The target is the ubiquitin-like domain of the E3 ubiquitin-protein ligase parkin from Drosophila melanogaster.

Target sequence (residues carry no prefix): LSIYVKTNTGKTLTVNLEPQWDIKNVKELVAPQLGLQPDDLKIIFAGKELSDATTIEQCDLGQQSVLHAI

Starting antibody Fv (heavy chain H: and light chain L:, each numbered sequentially): VH: EVQLVQSGAEVKKPGESLKISCKGSGYDFTKYYYGWVRQMPGKGLEWMGLINPYFNRAEYSPSFQGQVTISADKSITTAYLQWSSLKASDTAMYYCARVGSRSRGELDSWGQGTLVTVSS VL: DIVMTQTPLSSPVTLGQPASISCRSSQSLLHSNGKNYLSWLQQRPGQPPRLLIYEASNRASGVPDRFSGSGAGTDFTLKISRVEAEDVGVYYCMQGLNRLWTFGGGTKVEIK

Co-folded model of the target and the binder:
Amino acid sequence: LSIYVKTNTGKTLTVNLEPQWDIKNVKELVAPQLGLQPDDLKIIFAGKELSDATTIEQCDLGQQSVLHAI
Amino acid sequence: EVQLVQSGAEVKKPGESLKISCKGSGYDFTKYYYGWVRQMPGKGLEWMGLINPYFNRAEYSPSFQGQVTISADKSITTAYLQWSSLKASDTAMYYCARVGSRSRGELDSWGQGTLVTVSS
Amino acid sequence: DIVMTQTPLSSPVTLGQPASISCRSSQSLLHSNGKNYLSWLQQRPGQPPRLLIYEASNRASGVPDRFSGSGAGTDFTLKISRVEAEDVGVYYCMQGLNRLWTFGGGTKVEIK
């Protein structure tokens, strides 16, 4: 699954996710690219913060969906 | 073909360390989680924990937290289960299993098992 | 932890006759996506476990259609329509609602 992660600075990252991965894994992918720790990030989809334990399959994401990292 | 091949049987004494392995082949190793399952002689299956080798982060069943170390080396497509100090009660068959790609709690591929015997 | 309870502990069956195994979970395995995260495993004597059924009713690849799973929520059933000699072994249910997997105690199927 290929999706976009937008930051509050205007950067857009492309990430490839596996269905069994979780939001903590998304933070682990994105945080280093921003010079942050995973725990410093919140992941937002459709206006709601996703919890670390939520799996990608559970998020109801499609190809090229947009997540926001704050 | 998806295969999980485990290291051979071990005979150890209490207090010794041990690291057993589970090598995956025939697929992209880093796309999956790998779990360890204990089966004591004549008993059922017990979940021990799992690891995602891409992130190299392990998660443990409460019963096994602090009792074992789960690790992986993605460069050689191998997951590990390790004890720092074995006890006689660690005598069991240990299986590795791959968590299915759909995150549905399915264990869709299993290793052949590693028999660990710990005797004084 | 989600507790999984299987009955019976042993199921002696005449060759060619049906067998039925029950599994009950201490909490619902129905996820908000409409799926029940319940799997069935088969362990033949001296063999590693093998996935038979996932999501309560889906047969894994290579599993004969004499195996069927049913149920929802907290109550699930595995059926073997006509038991063959190769079906001897221990069957386990397993919940997969979260990454803390738990297993039933197992049901031994044997030919009488």
């Amino acid at each position: 699954l290929s999706i976009y992660v937008k930051t509050n600075t205007g950067k857009t990252l492309t990430v490839n996710l596996e269905p069994q991965w979780d939001i903590k894994n998304v933070k682990e992918l994105v945080a280093p690219q921003l010079g942050l720790q995973p725990d410093d990030l919140k992941i937002i989809f459709a206006g709601k913060e996703l919890s670390d334990a939520t799996t990608i399959e559970q998020c109801d994401l499609g190809q090229q969906s947009v997540l926001h990292a704050i | 073909e998806v295969q999980l091949v485990q290291s051979g049987a071990e005979v150890k004494k209490p207090g010794e360390s041990l690291k057993i392995s589970c090598k995956g082949s025939g697929y992209d190793f880093t796309k999956y989680y790998y779990g360890w399952v204990r089966q004591m002689p004549g008993k059922g299956l017990e979940w021990m924990g799992l690891i995602n080798p891409y992130f190299n982060r392990a998660e443990y069943s409460p019963s096994f937290q602090g009792q074992v170390t789960i690790s992986a080396d993605k460069s050689i497509t191998t997951a590990y289960l390790q004890w720092s100090s074995l006890k006689a009660s660690d005598t069991a068959m240990y299986y590795c299993a791959r968590v299915g790609s759909r995150s549905r709690g399915e264990l869709d591929s299993w290793g052949q098992g590693t028999l660990v015997t710990v005797s004084s | 932890d989600i507790v999984m309870t299987q009955t019976p502990l042993s199921s002696p069956v005449t060759l060619g006759q049906p067998a039925s195994i029950s599994c009950r979970s201490s909490q619902s395995l129905l996820h908000s996506n409409g799926k029940n995260y319940l799997s069935w495993l088969q362990q033949r004597p001296g063999q590693p476990p093998r996935l038979l059924i996932y999501e309560a009713s889906n047969r894994a690849s290579g599993v004969p259609d004499r195996f069927s799973g049913s149920g929802a929520g907290t109550d699930f059933t595995l059926k073997i329509s006509r038991v063959e000699a190769e079906d001897v072994g221990v069957y386990y249910c397993m919940q997969g609602l979260n990454r803390l997997w738990t297993f039933g105690g197992g049901t031994k199927v044997e030919i009488k």

All structures and outcomes here come from computation, and none has been measured in the laboratory.

## Step 1: H:K31 and H:R102

The starting antibody cannot be placed reliably on the target, so its contacts are unknown. What follows from H:K31→W in CDR-H1 together with H:R102→Q in CDR-H3?

Computed binding goes down. The pair removes two positive charges and adds a bulky ring, but the variant's placement is also uncertain, so no contact explains the loss.

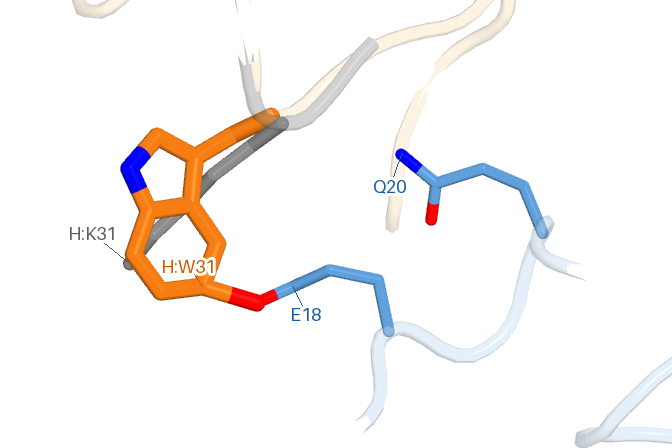
H:K31→W is shown with target E18 and Q20, with the old side chain gray, the new one orange and target residues blue. Each close-up shows one of several predicted models, with close polar atoms joined by dashes; the text follows the consensus of the predictions, so the two can differ.

## Step 2: H:R57

What happens when H:R57→A cuts a CDR-H2 arginine, its partners unknown, down to a methyl group?

The edit is predicted to be deleterious. The arginine's charge or reach may be useful, though there is no dependable model of the complex to check.

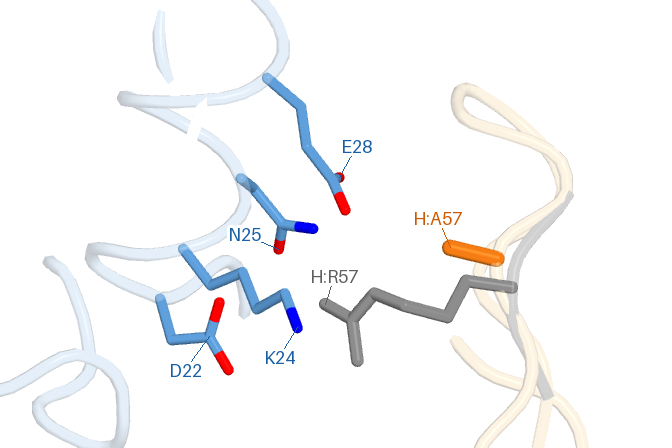
H:R57→A is shown with target D22, K24, N25 and E28.

## Step 3: H:F55

H:F55→N replaces an aromatic ring in CDR-H2, also without known contacts, with a small polar amide. How does the variant compare?

It is inferior by the score, and its position remains unresolved. Losing a hydrophobic surface is one plausible cost.

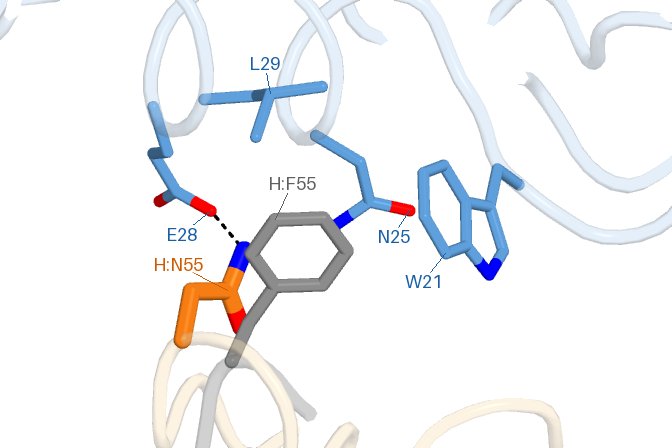
H:F55→N is shown with target W21, N25, E28 and L29.

## Step 4: H:S101 and H:R104

H:S101→R and H:R104→L move a positive charge along CDR-H3 and add a leucine. With neither old residue's contacts established, what would you expect?

Predicted binding is essentially unchanged, and no clear binding mode emerges. The edits could each be harmless or could cancel out. Neither is kept.

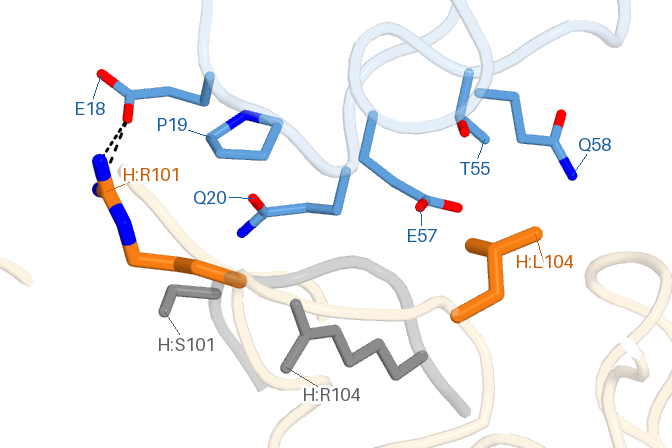
H:S101→R and H:R104→L are shown with target E18, P19, Q20, T55, E57 and Q58.

## Step 5: H:N52 and H:F55

What is the effect of H:N52→T and H:F55→T, which put short, branched threonines at two CDR-H2 positions whose partners are undetermined?

Predicted binding is reduced, again without a trustworthy structure. This agrees with step 3 in suggesting that the ring matters, but either edit could be responsible.

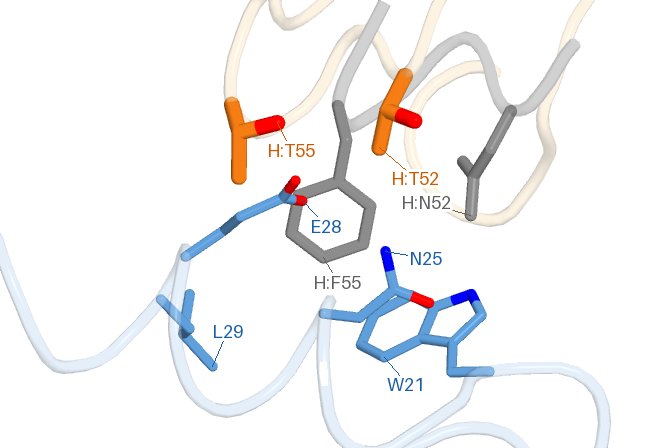
H:N52→T and H:F55→T are shown with target W21, N25, E28 and L29.

## Step 6: H:S103 and L:Y37

H:S103→T adds a methyl group in CDR-H3, while L:Y37→M exchanges a CDR-L1 ring for a flexible chain. Neither old residue has assignable contacts. How does the pair fare?

It is predicted to be roughly neutral, and the complex stays ill defined. The starting antibody remains the parent sequence.

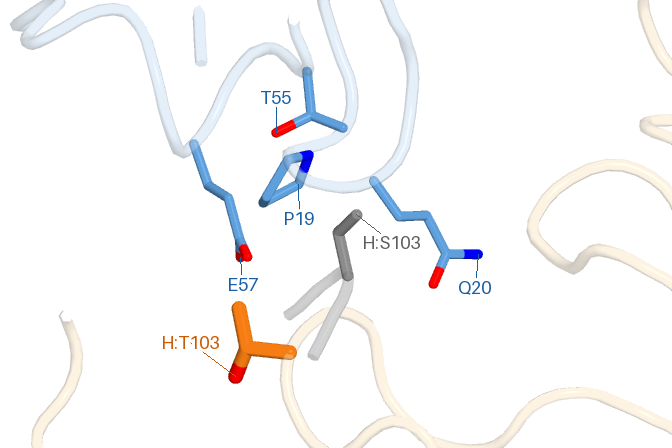
H:S103→T is shown with target P19, Q20, T55 and E57.

## Step 7: H:Y33

H:Y33→N swaps a large CDR-H1 ring, its contacts unknown, for a compact amide. Which way does the prediction move, if at all?

Computed binding goes up, and the variant becomes the parent sequence. The antibody now has a credible placement, in which H:N33 only grazes target Q20. So faint a contact suggests that the benefit comes from removing an obstructive tyrosine.

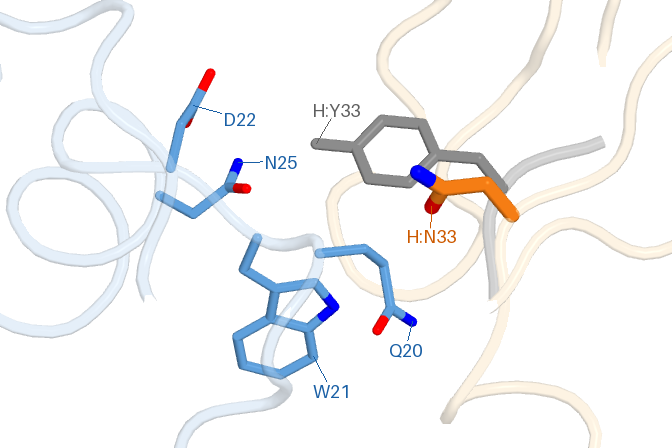
H:Y33→N is shown with target Q20, W21, D22 and N25.

## Step 8: H:F55 and H:R102

H:F55 rests against target W21, N25, E28 and L29. H:R102 lies against target E57 and makes a backbone hydrogen bond to it. What do H:F55→R and H:R102→H do together?

Predicted binding is sharply reduced, and the pair is dropped. The antibody no longer has a reliable placement. A charged arginine probably suits the hydrophobic W21 and L29 poorly, consistent with the losses when asparagine or threonine replaces the ring, although H:R102→H may contribute.

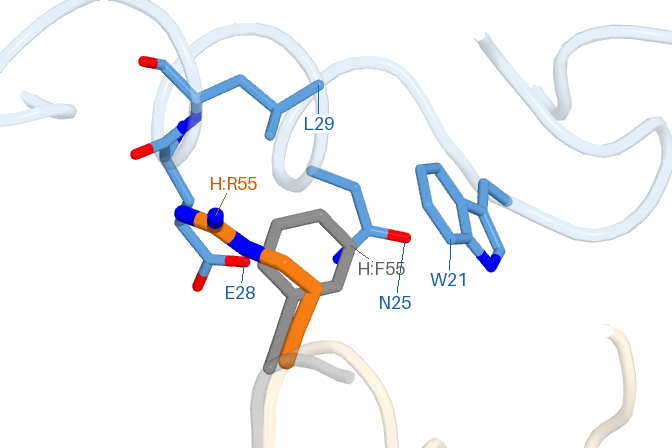
H:F55→R is shown with target W21, N25, E28 and L29, with the variant superimposed on the parent's pose.

## Step 9: H:R104 and L:Y37

Neither H:R104 in CDR-H3 nor L:Y37 in CDR-L1 touches the target consistently. What comes of H:R104→A with L:Y37→Q?

The variant is far superior by the score, and both edits enter the parent sequence. H:A104 nestles against target A53 and makes a backbone hydrogen bond to Q58, to which L:Q37 also hydrogen-bonds.

The antibody shifts as well. H:T30 gains a backbone hydrogen bond to W21, H:Y32 meets Q20, and H:N33 hydrogen-bonds to N25. In exchange, H:K31 loses its backbone hydrogen bond to Q20, H:Y54 leaves L29, and H:R57 loses a salt bridge with D22. Smaller side chains may let the loops seat better, but neither edit can be credited alone.

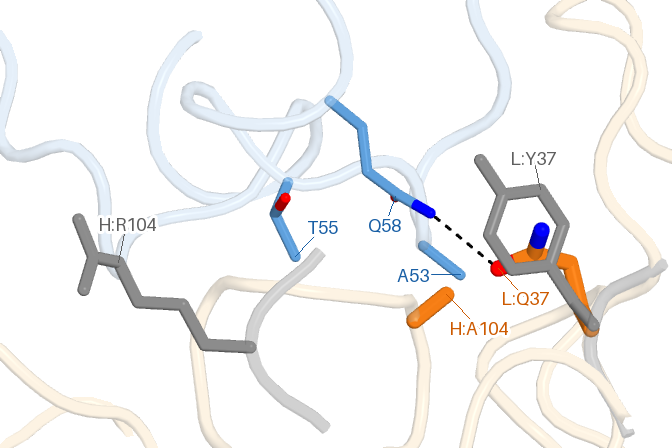
H:R104→A and L:Y37→Q are shown with target A53, T55 and Q58, with the previous binder superimposed on the new pose.

## Step 10: H:S101

In CDR-H3, H:S101 sits against target Q20 and E57, hydrogen-bonds to E57 and makes a backbone hydrogen bond to T55. What happens when H:S101→G removes its side chain?

Predicted binding is improved, and the edit joins the parent sequence. Only the backbone bond to T55 remains, so the contacts do not explain the gain. Glycine may relieve crowding or allow a more comfortable loop conformation.

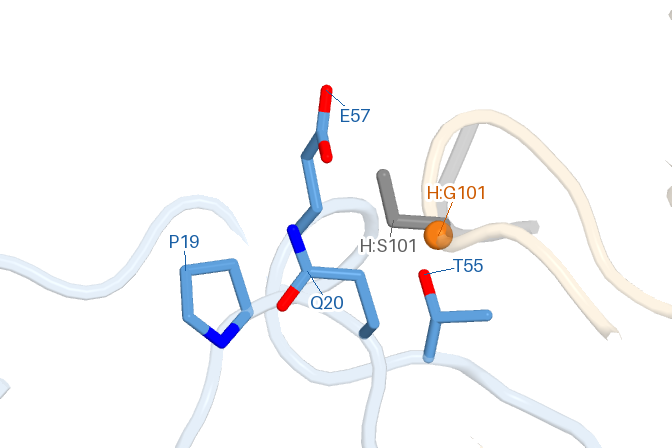
H:S101→G is shown with target P19, Q20, T55 and E57.

## Step 11: H:Y54

H:Y54 in CDR-H2 leans on target W21. How does H:Y54→I, from aromatic to aliphatic, turn out?

The edit is predicted to be about neutral and is not kept. Isoleucine still covers W21, although H:N52 loses its hydrogen bond to N25. Hydrophobic contact may matter more here than the ring itself.

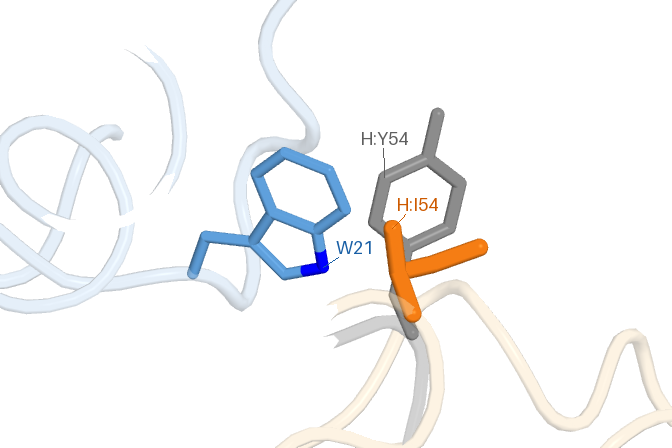
H:Y54→I is shown with target W21.

## Step 12: H:R57

H:R57 lies along target E28 and P38, forming a salt bridge with E28 close to the positive K24. What does H:R57→G do?

Computed binding holds about level, and arginine stays. Glycine merely brushes E28. Relief of the repulsion from K24 may offset the lost salt bridge. The loss with alanine in step 2 arises in a different parent sequence, where the balance may differ.

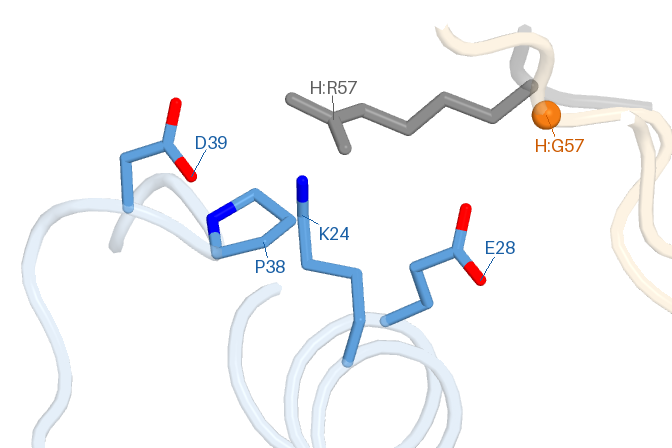
H:R57→G is shown with target K24, E28, P38 and D39.

## Step 13: H:G101

H:G101 makes only its backbone hydrogen bond to target T55. How does H:G101→R fare beside the acidic E57?

Computed binding goes down, so glycine stays. Arginine keeps the T55 bond, contacts P19, Q20 and E57, and forms a salt bridge with E57. H:K31 gains a salt bridge with E18 and contact with Q20, and H:Y32 hydrogen-bonds to Q20. These additions do not account for a loss; loop strain or the cost of burying polar groups may outweigh them.

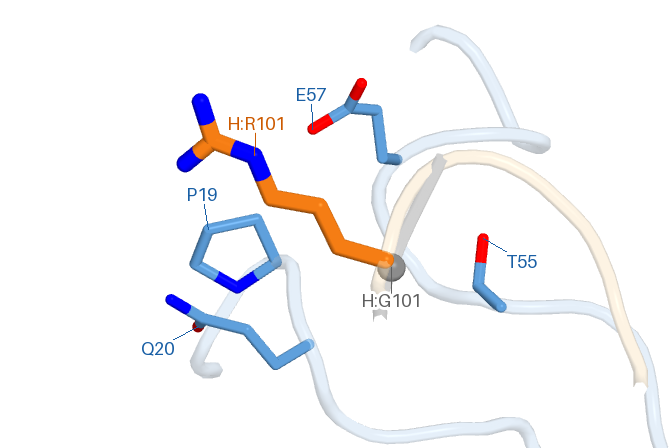
H:G101→R is shown with target P19, Q20, T55 and E57.

## Step 14: L:L97

L:L97 in CDR-L3 only skims target S51 and A53. What results from moving its branch point with L:L97→I?

Predicted binding is practically unchanged, and leucine is retained. Isoleucine makes the same marginal contacts, probably too remote for the shape difference to matter.

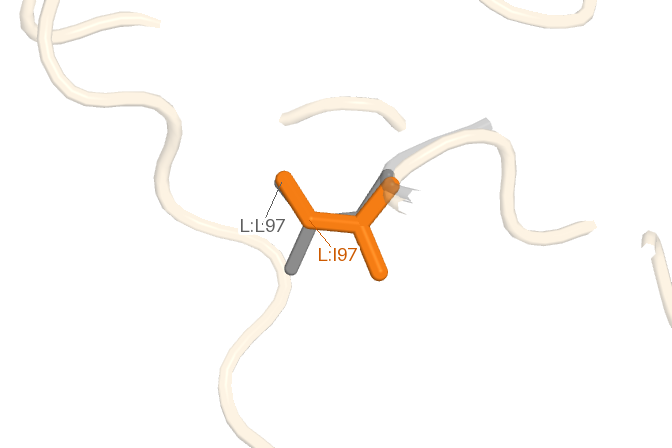
L:L97→I is shown with no target residue near enough to draw.

## Step 15: H:G101

What happens when H:G101→H puts an imidazole ring on the glycine whose backbone bonds to target T55?

The edit is predicted to be strongly deleterious and is discarded. Histidine keeps the T55 bond, presses against Q20 and E57, and hydrogen-bonds to E57. H:K31 again gains the E18 salt bridge and Q20 contact. With serine, arginine and histidine all trailing glycine despite richer contacts, this position likely needs compactness or backbone freedom.

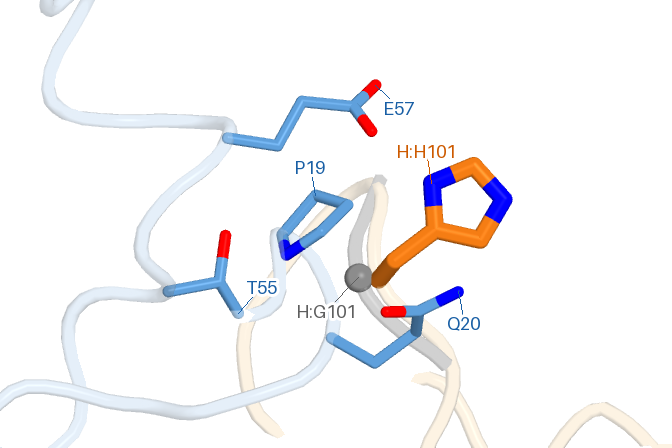
H:G101→H is shown with target P19, Q20, T55 and E57.

## What the target wants

The best design carries H:Y33→N, H:S101→G, H:R104→A and L:Y37→Q. It is far superior to the start by the score, and its interface is predicted with confidence.

Final sequence: VH: EVQLVQSGAEVKKPGESLKISCKGSGYDFTKYNYGWVRQMPGKGLEWMGLINPYFNRAEYSPSFQGQVTISADKSITTAYLQWSSLKASDTAMYYCARVGGRSAGELDSWGQGTLVTVSS VL: DIVMTQTPLSSPVTLGQPASISCRSSQSLLHSNGKNQLSWLQQRPGQPPRLLIYEASNRASGVPDRFSGSGAGTDFTLKISRVEAEDVGVYYCMQGLNRLWTFGGGTKVEIK

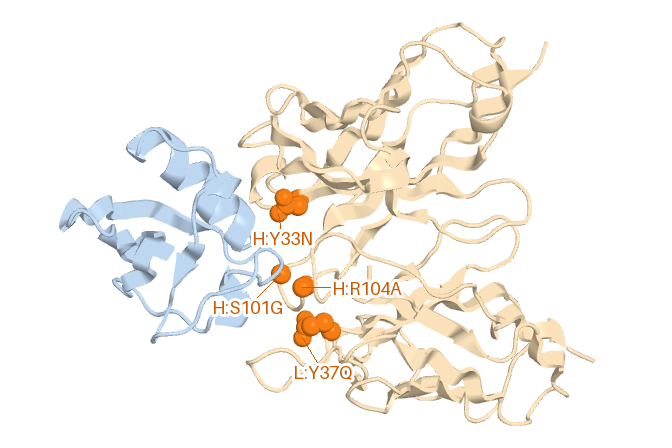
The final complex is shown with the target pale blue, the binder pale orange and side chains that differ from the start as orange spheres.

The predictions favor hydrophobic cover for target W21 and L29, with phenylalanine at H:55 and either tyrosine or isoleucine at H:54. Beside this patch, the small amides H:N33 and H:N52 hydrogen-bond to N25, H:T30 makes a backbone bond to W21, and H:K31 and H:Y32 rest on E18 and Q20.

Along target A53 to Q58, they favor small CDR-H3 residues and polar light-chain partners: H:G101 at T55, H:A104 at A53, and hydrogen bonds from L:H31 to T54 and L:Q37 to Q58. Salt bridges join H:E59 to K24, L:R99 to D22 and H:R57 to E28, though the last appears dispensable in this design.

The predictions disfavor polar replacements for H:F55, tyrosine at H:33 and bulky side chains at H:101, even those that add contacts.